Biochemist: The target is a primase-like DNA-binding domain-containing protein from Ligilactobacillus salivarius, possibly just one domain of it: TPEMIKLRNEWLGSNDIVGLFIDDYCELNENYNIKIVYLYDAYKGYCLENGYRAMSNQKFKQELKRFNVFDRVIKKNNKSVRAFTGIRLKPTEKK

The starting binder is a nanobody: DVQLVESGGGLVQPGGSLRLSCAASESISRIYPMAWYRQGPGEQRELVAVILGLGRANYADSVKGRFTISRDNAKNMVYLLMSNLRPEDTAVYYCNRYDGDPWGQGTQVTVSS

In silico complex, binder last:
Amino acid sequence: TPEMIKLRNEWLGSNDIVGLFIDDYCELNENYNIKIVYLYDAYKGYCLENGYRAMSNQKFKQELKRFNVFDRVIKKNNKSVRAFTGIRLKPTEKK
Amino acid sequence: DVQLVESGGGLVQPGGSLRLSCAASESISRIYPMAWYRQGPGEQRELVAVILGLGRANYADSVKGRFTISRDNAKNMVYLLMSNLRPEDTAVYYCNRYDGDPWGQGTQVTVSS
């Protein structure tokens, strides 16, 4: 609910920039994945646009674990791909 | 919905150059990766190049060193500069958000002597 979202944001404070990025631009689902470099670059772009200091890739990976998002090697078209599992960027709006 | 219109294709001799343009109907946030894909006759659509919002690019091995992807977020444009073109580059080229849903008509590139 809107009230739950507001309380979560207040409780998480200014240090949960990853949580804000996820709320604004990502979707969480166990069946989603995205290349590590793509999500990290999107996160850095979010930080730049909003005046936040981006954390390192290593620290970003650690923070994502709170959301059940893990860096894994997955198989795609018979190739190994380094990806975050459990997350994607939100699709474009559909009407 | 964001609409994407590709242009700049044509007929070119081997070794020639073309610059493809992609115009977006709405502002494209620098958070989203943008990409060029291509589909040759009887083939599946394949990823050619990706450009991330902060400018980092990645290329298919077959085009690395010959193609350059760029973006101009202020103008809502994505470009693909193609150099040293080969017959196997012949395809319809599509611009899209990486893993995006809407596909335009694309722009035909034909490399033939």

Where do they meet?

Structural biologist: Every structure and outcome here is computed; none of these binders has been made or measured. Numbering is sequential along each chain, not an antibody scheme.

The site centres on a helical face of the target carrying Tyr38, Asp41, Ala42, Gly45, Tyr46 and Glu49, with Tyr25, some strands and a loop alongside. The binder's CDR1 rests Ile31 against that face, CDR2 meets target Tyr38 and Asp41, and CDR3 reaches both Tyr38 and the target loop around Pro91.

Biochemist: The first trial is D101Q in CDR3, where binder Asp101 has no stable contact with the target. Is the variant a tighter or a looser binder than the starting design?

Structural biologist: Neither; predicted affinity is about the same. Gln101 finds no stable partner either, which may be why the charge matters little. Binder Ile31 loses its packing against target Glu49 at no evident cost. The starting design remains the running best.

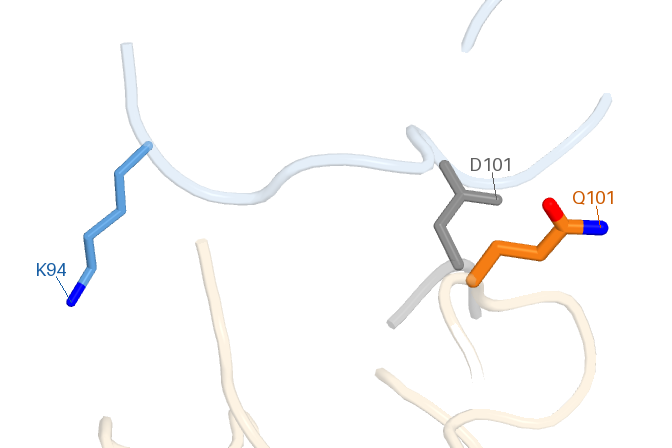
D101Q near target Lys94, with the old side chain gray, the new one orange and target residues blue. Only one of the repeated predictions is pictured each time, with dashes for its possible hydrogen bonds; the text follows the consensus of the predictions, so the two can differ.

Biochemist: In CDR2, binder Arg56 only grazes target Val37. Does the R56H variant outperform the running best at binding?

Structural biologist: No, they are predicted to perform alike. His56 brushes target Asp41 instead, and binder Ile31 again loses its packing on target Glu49. One marginal contact seems as good as another, and the edit is not kept.

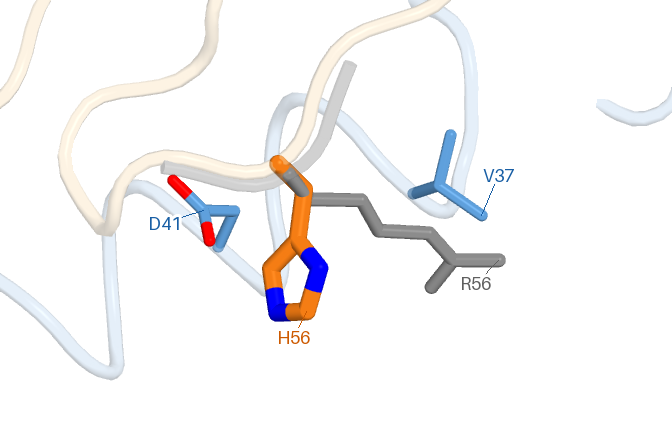
R56H with target Val37 and Asp41.

Biochemist: Binder Leu52, also in CDR2, lies against target Tyr38 and Asp41. Is this binder improved by L52R?

Structural biologist: It appears not; predicted binding worsens. The variant has no reliable placement on the target, so its contacts are unknown. An acid nearby might seem inviting for arginine, but a long, charged side chain probably substitutes poorly for leucine's compact nonpolar surface. Leu52 stays.

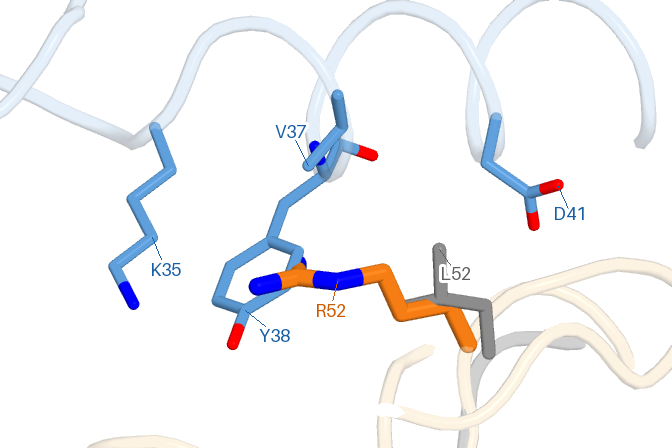
L52R overlaid on the earlier design's pose, with target Lys35, Val37, Tyr38 and Asp41.

Biochemist: L52I puts an isomer in place of that same leucine against target Tyr38 and Asp41. Can I order it without worrying about losing binding?

Structural biologist: No, binding is expected to drop, and the modelled complex is again uncertain. Isoleucine keeps the size and hydrophobicity but branches closer to the backbone, which suggests that shape matters here. The edit is dropped.

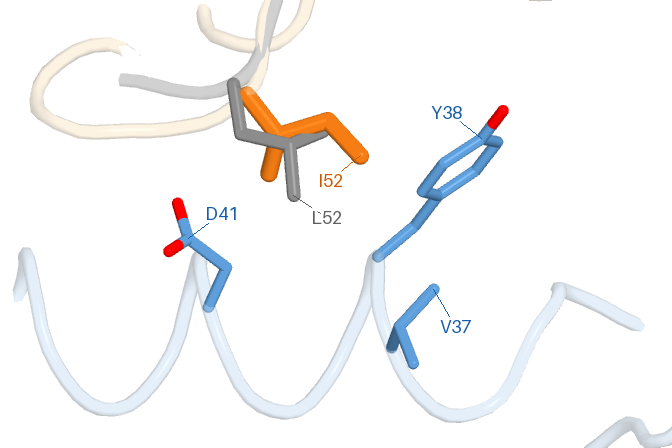
L52I overlaid on the earlier design's pose, with target Val37, Tyr38 and Asp41.

Biochemist: Binder Tyr98 in CDR3 also leans on target Tyr38. What is the expected outcome of Y98W relative to the running best?

Structural biologist: Binding is likely impaired. No dependable arrangement emerges, so I can only infer that the larger indole fits poorly where the two tyrosines meet. Tyr98 is retained.

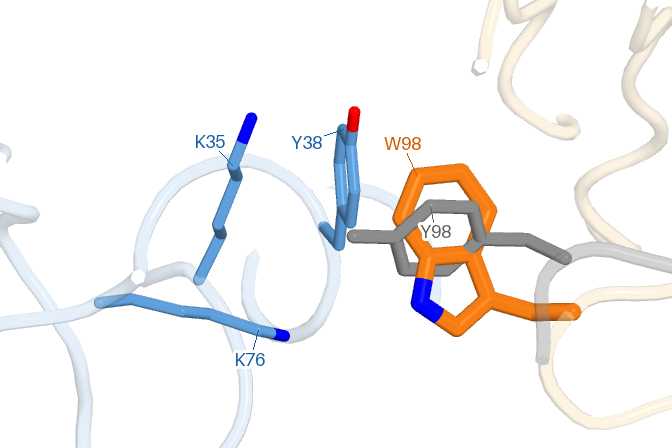
Y98W overlaid on the earlier design's pose, with target Lys35, Tyr38 and Lys76.

Biochemist: Binder Val50 in CDR2 is another residue packed against target Tyr38. Is the V50I variant tighter or looser than the running best?

Structural biologist: Neither; computed affinity roughly matches. Ile50 still meets target Tyr38, while binder Tyr32 loses its packing on target Leu89. There seems to be room for an extra methyl group but no net reward, so Val50 stays.

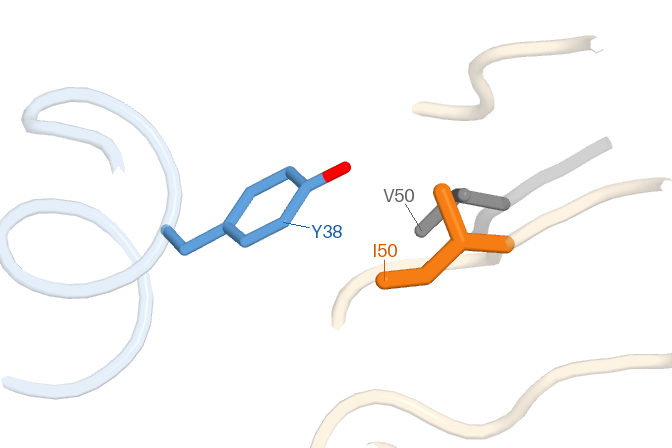
V50I with target Tyr38.

Biochemist: Back to binder Arg56 and its glancing contact with target Val37. Does the R56W variant outperform the running best?

Structural biologist: No, in the predictions they perform alike. Trp56 makes no lasting contact, though binder Pro33 gains packing against target Tyr38. With arginine, histidine and tryptophan all comparable, this position looks peripheral. The running best is unchanged.

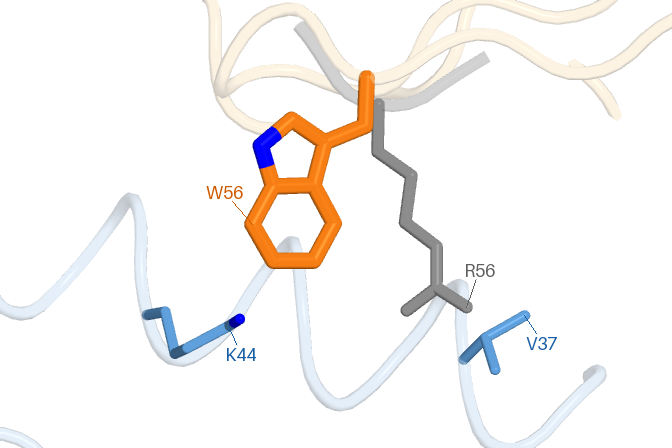
R56W with target Val37 and Lys44.

Biochemist: L52F places an aromatic ring where binder Leu52 meets target Tyr38 and Asp41. Is the binder improved by it?

Structural biologist: It appears not; modelled binding worsens, with no trustworthy pose to inspect. Charged, beta-branched and aromatic replacements all fall short, so the likeliest reading is a snug space that suits leucine's shape. Leu52 is kept.

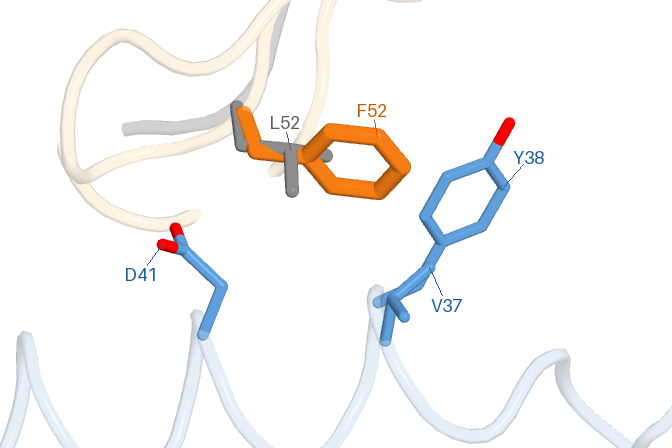
L52F overlaid on the earlier design's pose, with target Val37, Tyr38 and Asp41.

Biochemist: Binder Leu54 in CDR2 hydrogen-bonds through its backbone to target Asp41 and packs against Asp41, Lys44 and Gly45. Can I order L54G without worrying about losing binding?

Structural biologist: Yes, binding is predicted to improve. Gly54 keeps the backbone hydrogen bond and gives up the packing, so the contacts alone don't explain the gain. Glycine allows backbone angles that are costly for other residues, and may let this turn sit more comfortably against target Asp41. L54G joins the running best.

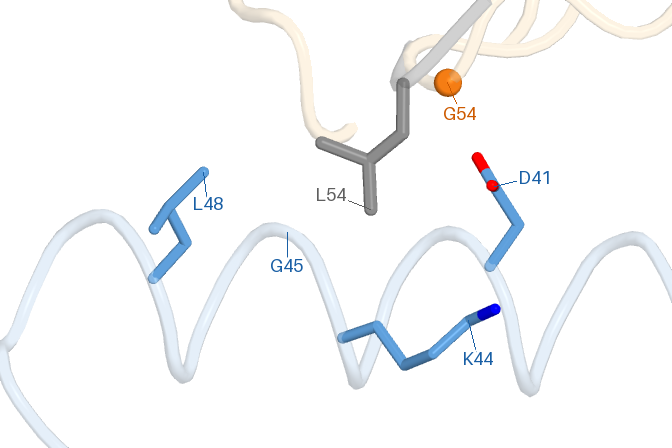
L54G with target Asp41, Lys44, Gly45 and Leu48.

Biochemist: In that design, binder Pro33 of CDR1 rests on target Leu89. Give me the expected outcome of P33Y.

Structural biologist: Binding is likely impaired, and by a wide margin. The variant cannot be placed with confidence. Tyrosine adds bulk and removes proline's restraint on the backbone, and either change could be responsible. Pro33 stays.

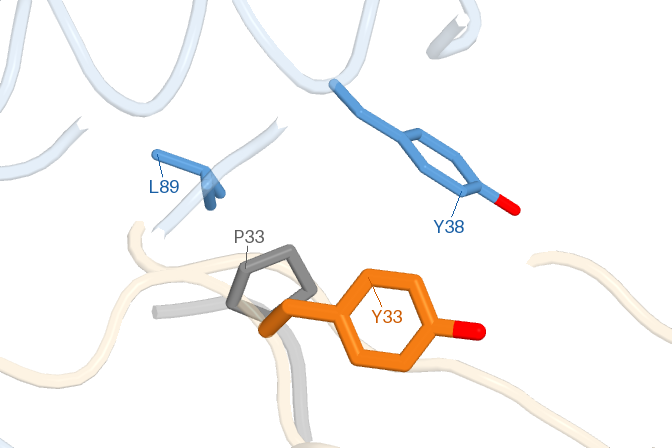
P33Y overlaid on the earlier design's pose, with target Tyr38 and Leu89.

Biochemist: Binder Gly100 in CDR3 just brushes target Pro91. Relative to the running best, is G100I tighter or looser?

Structural biologist: Much looser, by prediction, and without a well-defined complex. A branched side chain might crowd the target's loop or prevent a CDR3 conformation that glycine permits. A residue with little contact can evidently still matter, and Gly100 is retained.

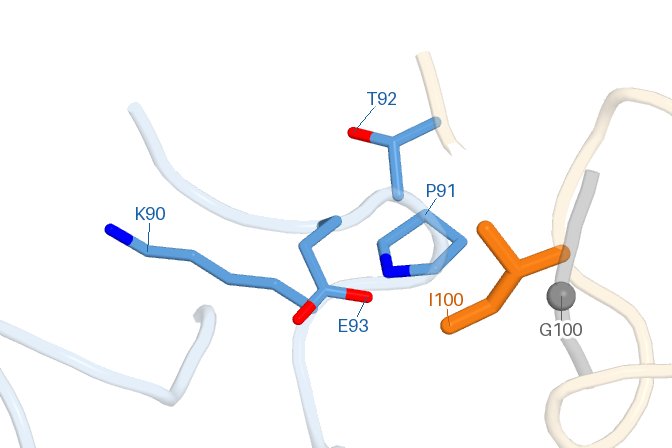
G100I overlaid on the earlier design's pose, with target Lys90, Pro91, Thr92 and Glu93.

Biochemist: Its neighbour, binder Asp99, also makes only slight contact with target Pro91. Does the D99E variant outperform the running best?

Structural biologist: Yes, it is predicted to outperform. Glu99 forms a salt bridge with target Lys76, although binder Arg97 loses its packing on target Thr92. The extra methylene probably carries the same negative charge within reach of the lysine. D99E is carried forward with L54G.

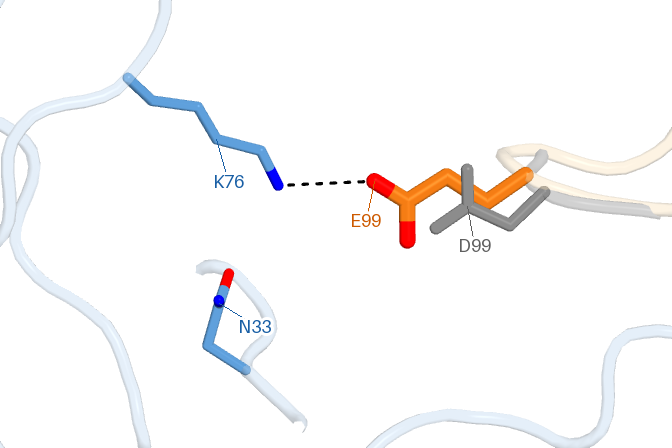
D99E with target Asn33 and Lys76.

Biochemist: Binder Glu99 now pairs with target Lys76. Is the binder improved by E99I?

Structural biologist: It appears not; predicted binding worsens sharply, and no convincing pose emerges. Isoleucine cannot form the salt bridge. Aspartate lacks that bridge too, so there may be an added cost to putting a branched hydrophobic group in a polar spot. Glu99 stays.

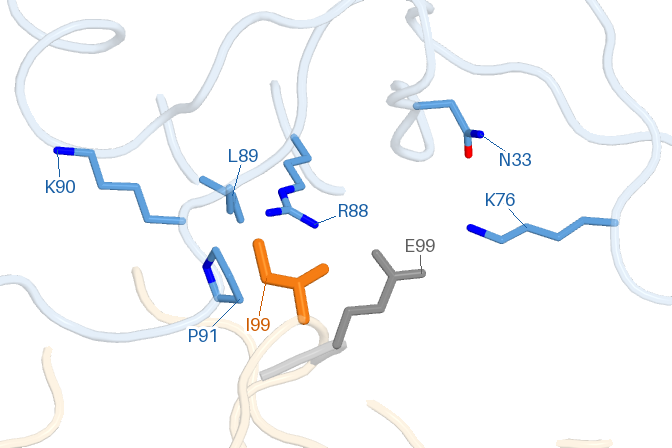
E99I overlaid on the earlier design's pose, with target Asn33, Lys76 and Arg88 through Pro91.

Biochemist: Binder Gly53 in CDR2 makes a backbone hydrogen bond to target Asp41. Can I order G53R without risking binding?

Structural biologist: No, binding is expected to drop steeply. Arg53 keeps that bond, adds a salt bridge to target Asp41 and lies against target Gly45, while binder Pro33 gains packing on target Tyr38. However, binder Arg30 loses its packing on target Gly45 and its backbone hydrogen bond to target Glu49. The new arginine may be displacing CDR1 from the helix, or straining a turn that suits glycine. The edit is not kept.

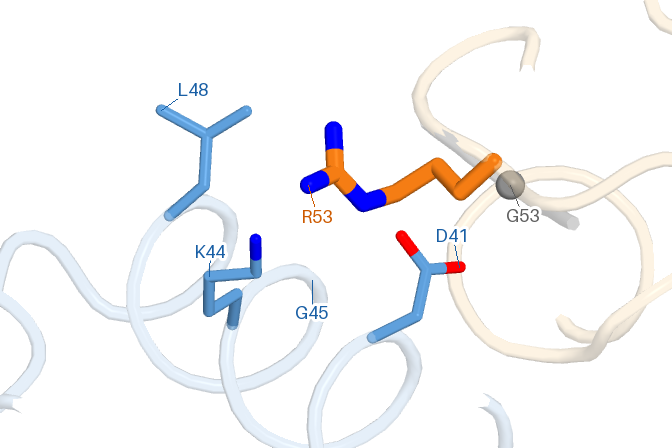
G53R with target Asp41, Lys44, Gly45 and Leu48.

Biochemist: G53L replaces the same glycine, with its backbone bond to target Asp41. What is the expected outcome?

Structural biologist: Likely severely impaired relative to the running best, with no reliable contacts to read. Since a charged and a nonpolar side chain both fare badly, the position probably depends on glycine's small size or backbone freedom. Gly53 remains.

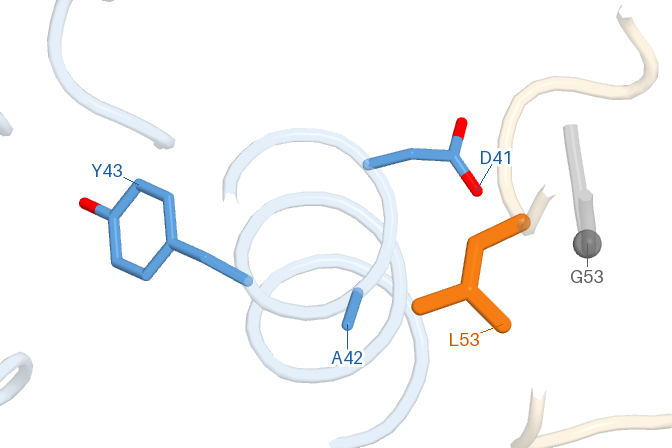
G53L overlaid on the earlier design's pose, with target Asp41, Ala42 and Tyr43.

Biochemist: Binder Asn58 in CDR2 lightly touches target Lys35 and Tyr38. Is the N58D variant tighter or looser than the running best?

Structural biologist: Tighter, as predicted. Asp58 forms a salt bridge with target Lys35, and both hydrogen-bonds to and packs against target Tyr38. Binder Arg97 also regains target Thr92, and binder Tyr98 picks up target Ile34. Aspartate is nearly the same shape as asparagine, so it plausibly adds a complementary charge without needing more room. N58D is kept.

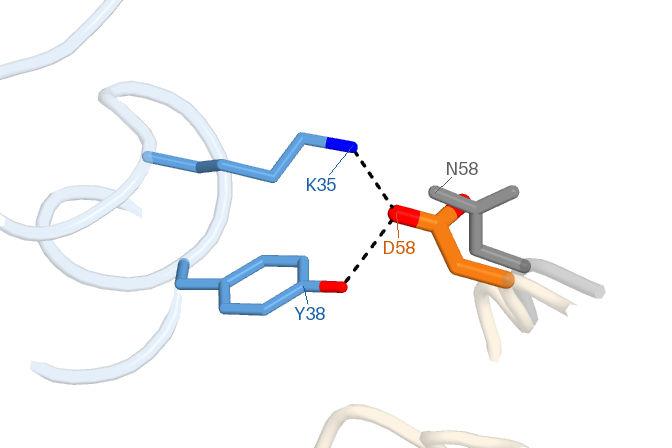
N58D with target Lys35 and Tyr38.

Biochemist: Which design is best overall?

Structural biologist: The one carrying L54G, D99E and N58D. It is predicted to bind far better than the start, with a confidently modelled interface: DVQLVESGGGLVQPGGSLRLSCAASESISRIYPMAWYRQGPGEQRELVAVILGGGRADYADSVKGRFTISRDNAKNMVYLLMSNLRPEDTAVYYCNRYEGDPWGQGTQVTVSS

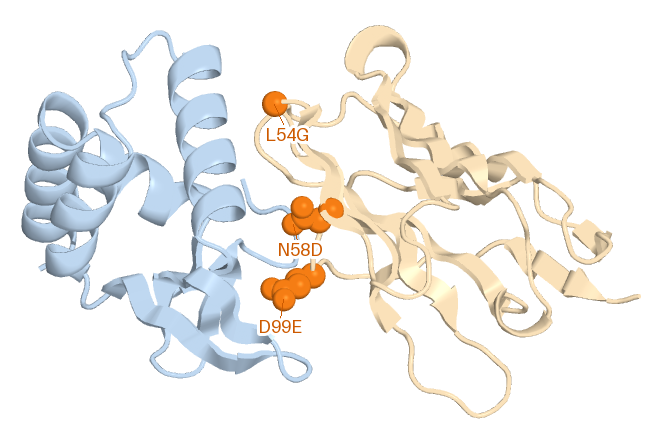
The whole final complex, with the target pale blue, the binder pale orange and the side chains that differ from the start as orange spheres.

Biochemist: So what does this target want from a binder?

Structural biologist: The predictions favor close packing around target Tyr38, supplied by binder Val50, Leu52 and Tyr98. Position 50 also accepts isoleucine, but 52 prefers leucine to every alternative tried, and 98 prefers tyrosine to tryptophan. At target Asp41, they favor backbone hydrogen bonds from glycines at binder positions 53 and 54.

Binder Arg30 and Ile31 cover more of the helical face, the first pairing with target Asp41 and the second providing nonpolar packing, while binder Arg97 holds the target loop from Pro91 to Glu93. No trial varies those three, so their importance is inferred from contacts alone.

Around that core, the predictions favor acids near the target's lysines: binder Asp58 for Lys35, and Glu99 for Lys76. The latter bridge is absent from the final model, so that explanation is less secure. The edits tried at binder positions 56 and 101 make little difference. What the predictions disfavor most is bulk in place of binder Gly53, Gly100 or Pro33, and a hydrophobic replacement for Glu99.